A nanobody against a Planctomycetaceae STAS domain protein

The starting design is a 122-residue nanobody that sits against a STAS domain-containing protein from Planctomycetaceae, using framework as well as its CDR loops. All structures here, and all judgments of whether a change helps, hurts or preserves binding, are computed rather than measured.

The target, possibly one domain of the full protein: MIDLAEGWSLTVDEGPEWLFFRLSQVSDEHELEPELAKVVWRHAEQRGRKRLVFELDHHTLLSSYLIGQLVLLHKRAEIEGGVFRLCDFAEYAHQALARMGMASRFPNYRNREDAVMGHLPQTRV

The starting nanobody: EVQLQASGGGFVQPGGSLRLSCAASGATFENDITGWFRQAPGKEREFVSAIFSGRRTAHYYADSVKGRFTISRDNSKNTVYLQMNSLRAEDTATYYCAWSKLSSSPPGTLYWGQGTQVTVSS

Predicted starting complex, target first:
Amino acid sequence: MIDLAEGWSLTVDEGPEWLFFRLSQVSDEHELEPELAKVVWRHAEQRGRKRLVFELDHHTLLSSYLIGQLVLLHKRAEIEGGVFRLCDFAEYAHQALARMGMASRFPNYRNREDAVMGHLPQTRV
Amino acid sequence: EVQLQASGGGFVQPGGSLRLSCAASGATFENDITGWFRQAPGKEREFVSAIFSGRRTAHYYADSVKGRFTISRDNSKNTVYLQMNSLRAEDTATYYCAWSKLSSSPPGTLYWGQGTQVTVSS
């Protein structure tokens, strides 16, 4: 578990060339927005990794601030020649990305393995 | 142009073993990922295993196959293998290999091979 800010929980799982992060809001009482992009990228640098998969707990709201943090992480990974992908986002959260014009940049992979492979599920009619 | 040839499927009894092969042409095993998916009738295609080729080699497995399946690579033959041991009826599916170059931009193109059938039954 990685400390972010009061009321937030960030867990990390390690692979040889990938890191898998999951963000959860553990309390409604938070006075500071988490510096998610800074914390995540610092952890990746410390581990010599630049390929990241990110999950959001289904009960955690995806604010415009957090979307901005995801954009920063995506840009940073791109600059470093790495990968930043999202998986297992609740439909409401991914629709928030879509309303901001970000859905094509952030496809919603079904799970970590699909995100690693770059496999998108077929859209149901 | 990337082409993948999957082979090695067949009929096997529970507890048996099979080895699948995925021969690639037009692809290199440099900064890429090759993997196996499977699809049983009436189910969605699911991830089985992958091998990442970068500075280090990394191996990934679905929880349902960990400890039973082993993925490996032979660069001289441009081929990825899936050794499937302790097979169960639930492993019955069409197995597909897939290859992708890693990318930091839009999702990379995922290339698929033809399926090979694995049937585990008494």

Numbering is sequential along each chain, with no antibody scheme. The binder's I33, F37, F47 and A50 gather around the target's helical M117, while its L110 and W112 rest on the target's H119. Framework E44 forms a salt bridge with target R110. In CDR2, F52 lies against target E17 and R51, and CDR3 reaches target R51 through L102 and E78 through S104.

With L102D in place, predicted binding stays level. The CDR3 leucine packs against R51, on a target strand, and the aspartate forms a salt bridge with it instead, while binder P107 loses touch with target Y109. The new charge pair may only repay the lost packing and the cost of stripping water from a carboxylate. L102 stays.

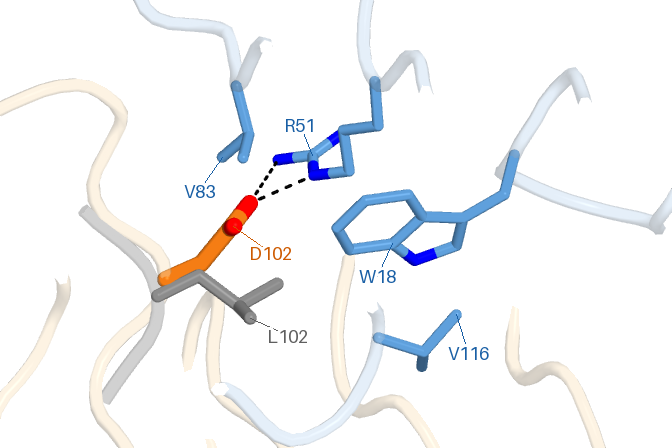
L102D near target W18, R51, V83 and V116, with the old side chain in gray, the new one in orange and target residues in blue. In every panel, a dashed line is a polar contact in that particular model; the text goes by what most predictions agree on, which may be fewer bonds.

For G35N+S100A, the computed effect on binding is strongly unfavorable. G35 in CDR1 and S100 in CDR3 both graze target M117, and the variant has no reliable docked position. An asparagine may crowd a spot that held no side chain, but this pair cannot separate the two changes. Neither is kept.

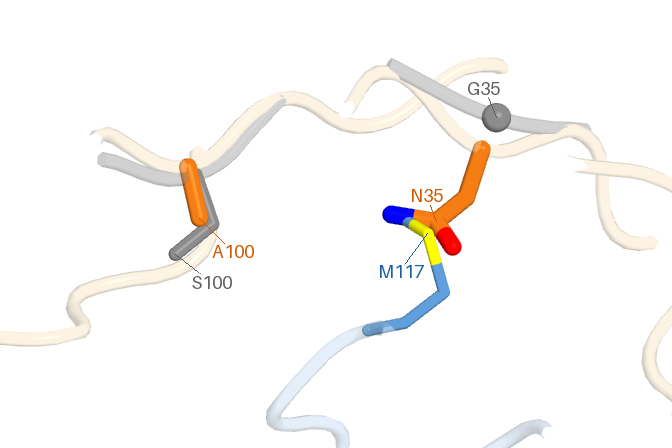
G35N+S100A near target M117, with the variant laid onto the earlier design's pose.

The L110Y mutant, honestly, looks like a big step backward in the prediction. The CDR3 leucine rests on target H119, and with tyrosine the binder cannot be placed with any confidence. A long, rigid ring may not fit there, though there are no dependable contacts to check that against. The leucine remains.

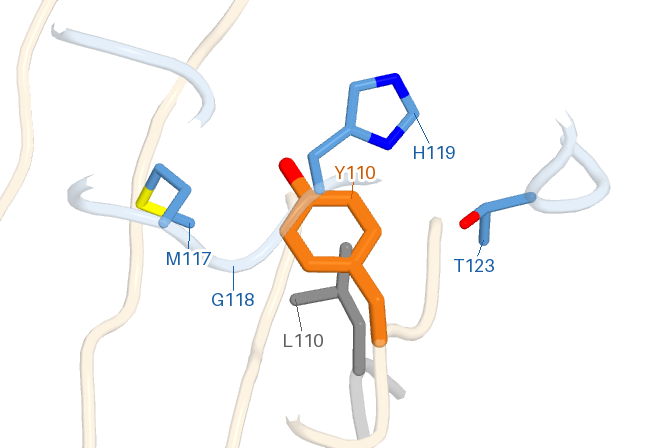
L110Y with target M117, G118, H119 and T123.

As for S104N+S105E, the nanobody is expected to bind about as well as before. In CDR3, S104 leans on target E78. Asparagine adds hydrogen bonds to target H74 and the backbone of F84, and packs against H74, E78 and V83. S105 only brushes H74 and E78, and its replacement finds no stable partner. The polar bonds may merely replace bonds to water, or a glutamate near E78 may cancel their benefit. The starting design remains the best so far.

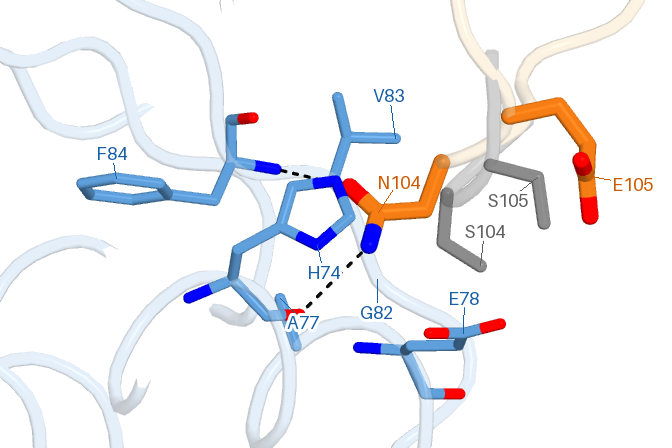
S104N+S105E with target H74, A77, E78, G82, V83 and F84.

With F52E in place, predicted binding rises. The phenylalanine simply lies against target E17 and R51. Glutamate keeps those contacts, packs on and hydrogen-bonds to W18, and forms a salt bridge with R51. Nearby, the backbone of binder S53 now bonds to R51, and binder R55 to the backbone of target G48, although Y60 leaves target V116. A carboxylate probably suits this spot because it can accept bonds from both an indole and an arginine. This becomes the best design so far.

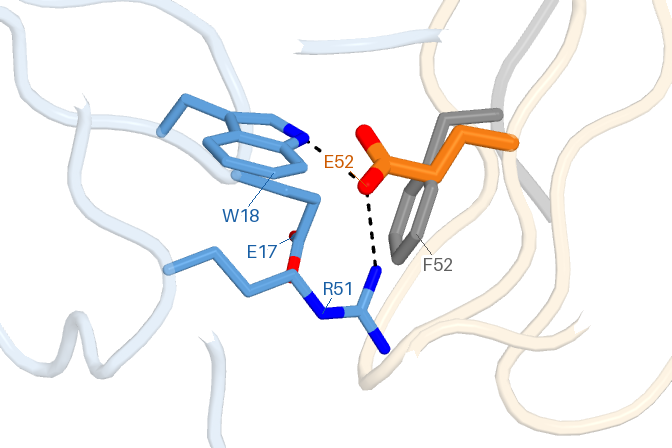
F52E with target E17, W18 and R51.

On that background, S105A has essentially no computed effect on binding. The serine now touches and hydrogen-bonds to target E78, whereas alanine makes no lasting contact, and neighboring S104 loses its bonds to target H74 and F84. These polar contacts seem to be worth little, and the change is not taken up.

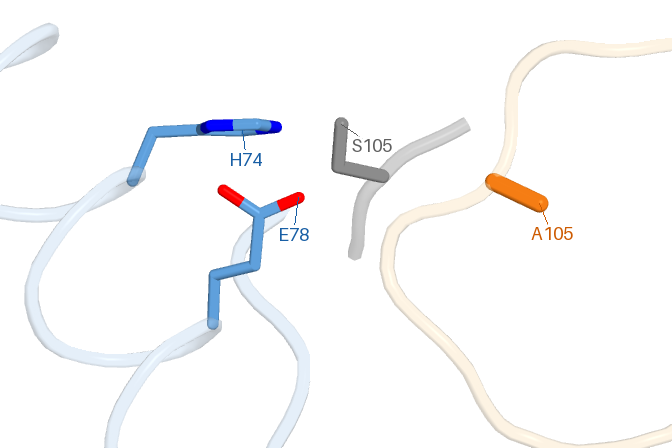
S105A with target H74 and E78.

The I33V+L110M mutant looks like a step backward in the model. I33 in CDR1 covers target V116 and M117, but the shorter valine reaches only M117. Methionine at 110 touches M117 and H119, just as the leucine does in this design. Elsewhere, binder S100 gains a bond to the M117 backbone and S105 loses E78. Thinner hydrophobic packing is a plausible cause, but neither change is tested alone, and both are dropped.

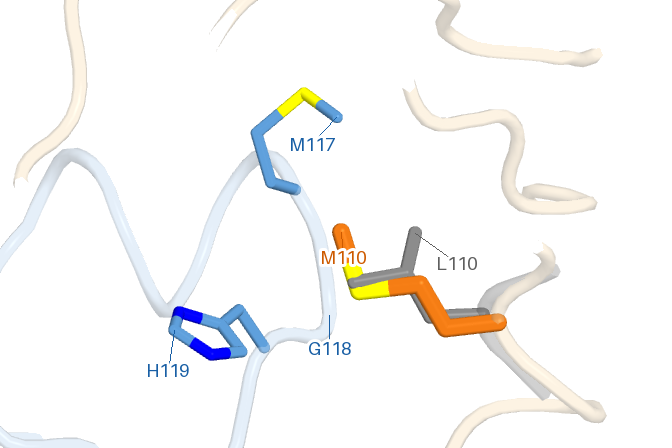
L110M with target M117, G118 and H119.

As for R56H, modelled binding ends up about where it was. This CDR2 arginine by now only skims target P16 and E17. The histidine variant bonds to E17 through its backbone, which suggests that neither side chain does much for the interface. The design with F52E alone remains the best so far.

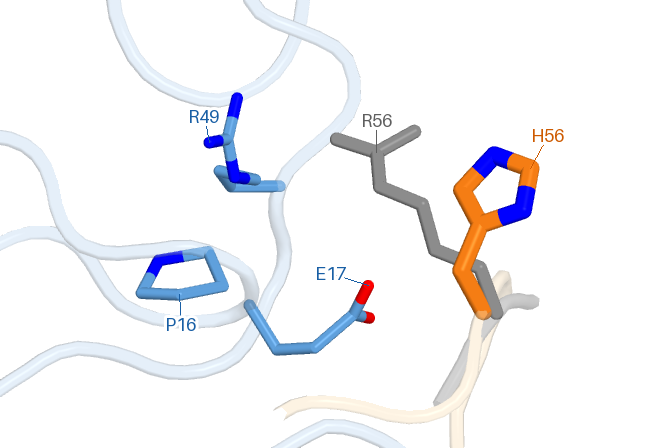
R56H with target P16, E17 and R49.

With R56G in place, predicted binding goes up. Glycine makes only glancing contact with target E17, and binder E52 loses some packing against R51, so the contacts do not explain the gain. Since histidine brings no benefit, what matters may be the backbone freedom peculiar to glycine, more than removal of the charge. R56G joins F52E in the best design so far.

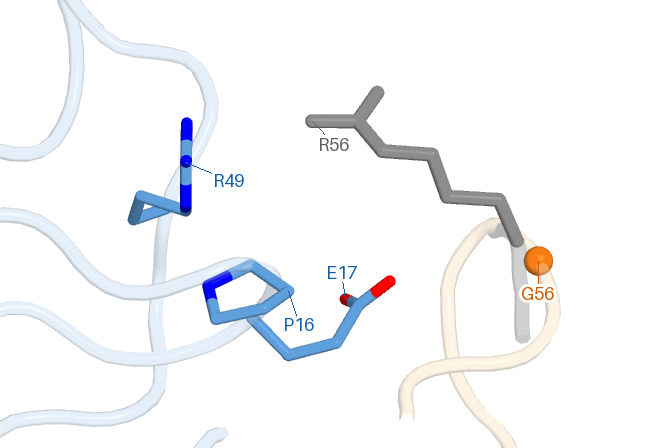
R56G with target P16, E17 and R49.

The calculated effect of S103D on binding is neutral. Serine and aspartate alike sit at the fringe of the interface, just brushing target G82 and V83. The new charge has no partner there, and the best design so far is unchanged.

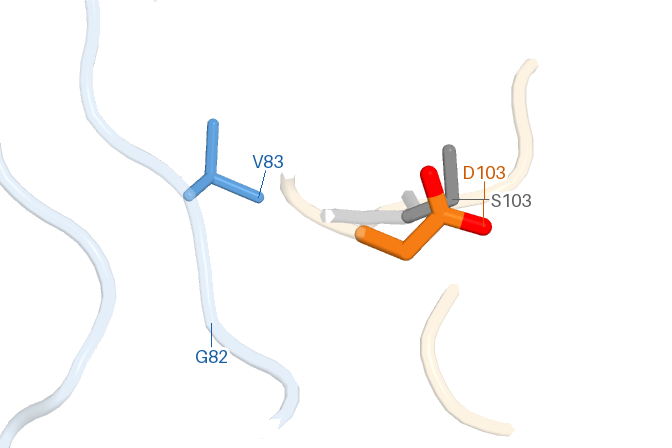
S103D with target G82 and V83.

Honestly, the R55N mutant looks like a wash in the prediction. The CDR2 arginine forms a salt bridge with target E17 and bonds to the P16 backbone, but it also lies against the like-charged R49. Asparagine gives up both attraction and repulsion, keeps the main-chain bond to E17 and bonds to the backbone of target G48, while binder G56 gains a bond to E17. The trades appear to cancel, and R55 stays.

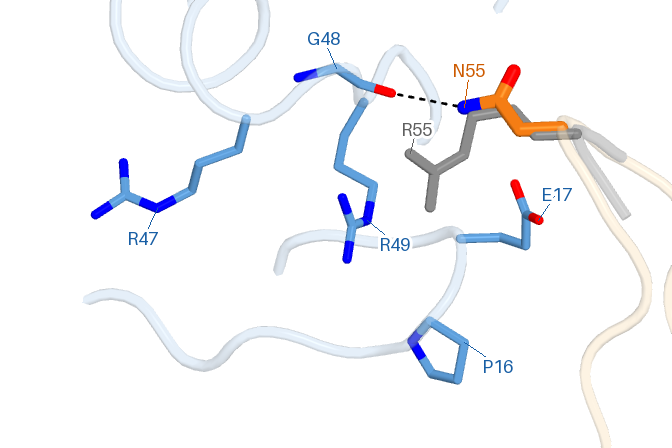
R55N with target P16, E17, R47, G48 and R49.

As for S103D+S105V, the nanobody is predicted to bind better. D103 stays peripheral, now by target G81. Where S105 only grazes target E78 in this design, valine packs against it, presumably along its methylene groups. Binder L102 and P107 settle onto target V83 and G56 bonds to E17, while S104 leaves E78. Because S103D alone is neutral, the valine is the likelier contributor, though it may depend on the aspartate. Both enter the best design so far.

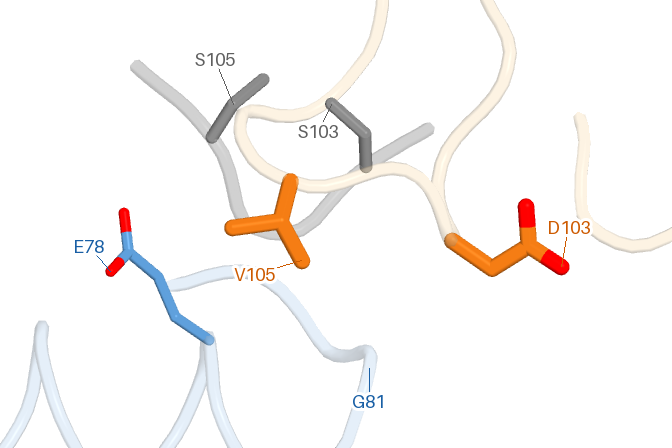
S103D+S105V with target E78 and G81.

With N31R in place, predicted binding falls. The CDR1 asparagine is now only loosely in touch with target R51. Arginine bonds to the backbone of target G81 but brings its positive charge close to R51. Despite some new contacts elsewhere, binder V105 comes off E78 and P107 off V83. Repulsion probably unsettles this side of the interface, so N31 stays.

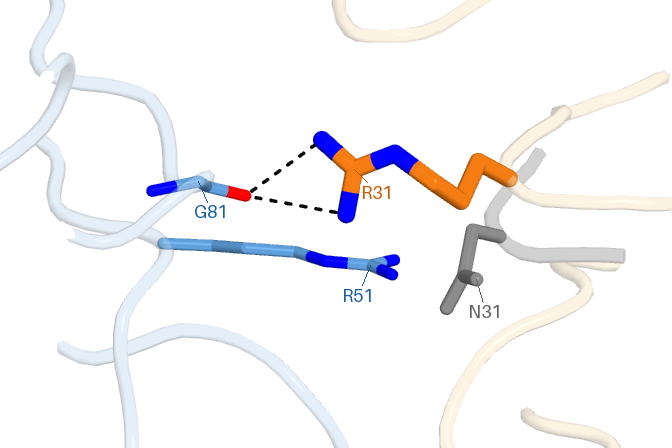
N31R with target R51 and G81.

For N31R+V105S, the computed effect is also unfavorable. R31 again reaches target G81 and sits near R51, while the restored serine fails to hold the valine's contact with E78. Binder L102 leaves target V83, and CDR2 loses contacts with E17 and R49. Since N31R is harmful alone, this says little about the valine's own worth. Neither change is kept.

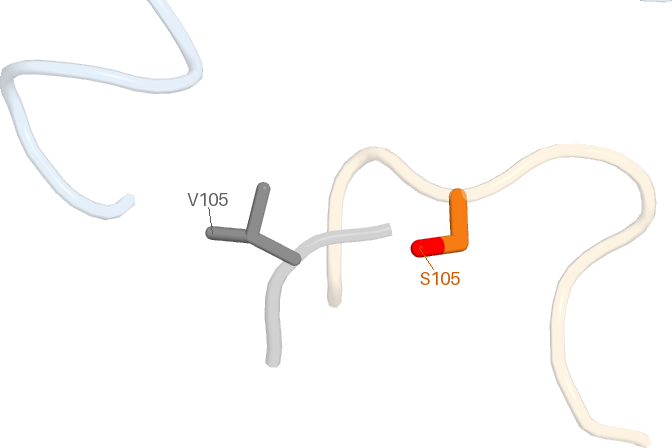
V105S, with the old binder laid onto the new pose and no target residue close enough to draw.

The S100A mutant looks like a setback in the model. The serine has no persistent target contact in this design, and alanine just grazes M117. Binder L102 picks up target W18, while P107 loses V83. Direct contacts explain little, but the hydroxyl may help shape CDR3, which would also fit the poor result with G35N+S100A. S100 is retained.

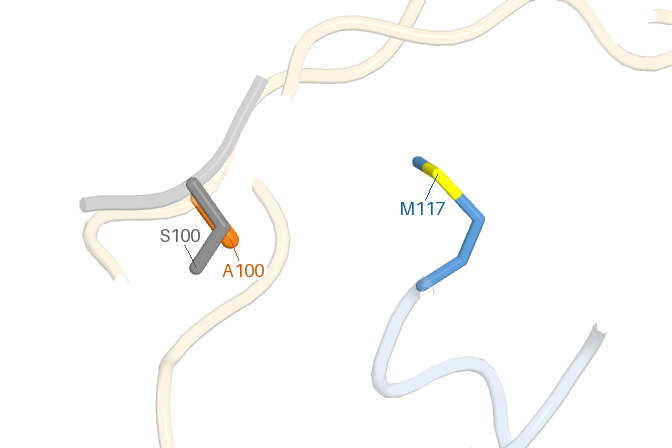
S100A with target M117.

As for G54N+A58Y, the nanobody is expected to bind far worse. G54 lies lightly against target E17 and R51, and asparagine adds a hydrogen bond to E17. Tyrosine at 58 rests on target P16, as alanine does. However, binder E52 loses its packing on W18, S53 its bond to R51, and R55 its bond to P16. The added bulk or the lost glycine probably distorts CDR2, and the blame cannot be divided. Both changes are discarded.

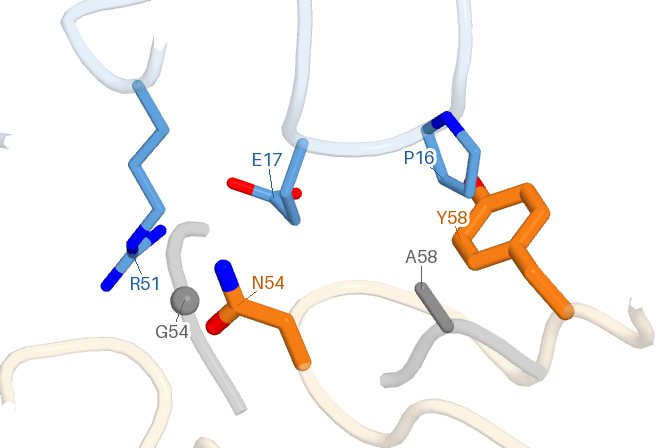
G54N+A58Y with target P16, E17 and R51.

The best design overall carries F52E+R56G+S103D+S105V. Its predicted binding is far better than that of the start, with moderate confidence in the modelled interface.

Its sequence: EVQLQASGGGFVQPGGSLRLSCAASGATFENDITGWFRQAPGKEREFVSAIESGRGTAHYYADSVKGRFTISRDNSKNTVYLQMNSLRAEDTATYYCAWSKLDSVPPGTLYWGQGTQVTVSS

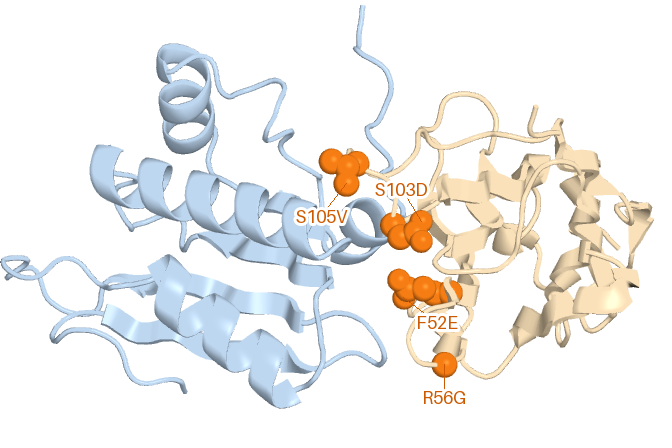
The whole final complex, with the target in pale blue, the binder in pale orange and side chains that differ from the start as orange spheres.

For this target, the predictions favor hydrophobic cover over V116, M117 and H119, supplied by the binder's I33, F37, F47, L110 and W112, with binder E44 paired to target R110. They favor a carboxylate at binder position 52, where it meets both W18 and R51, whereas one at 102 adds nothing evident. Along target P16 and E17, they favor glycine at binder position 56 and accept arginine or asparagine at 55. In CDR3, they favor serine at 100 and modest nonpolar side chains against target V83 and E78, including valine at 105 in the company of D103. They argue against a positive charge at 31 beside target R51, tyrosine at 110, shortening I33 together with L110M, and enlarging G54 and A58 together. Extra hydrogen bonds alone are a poor guide to predicted binding.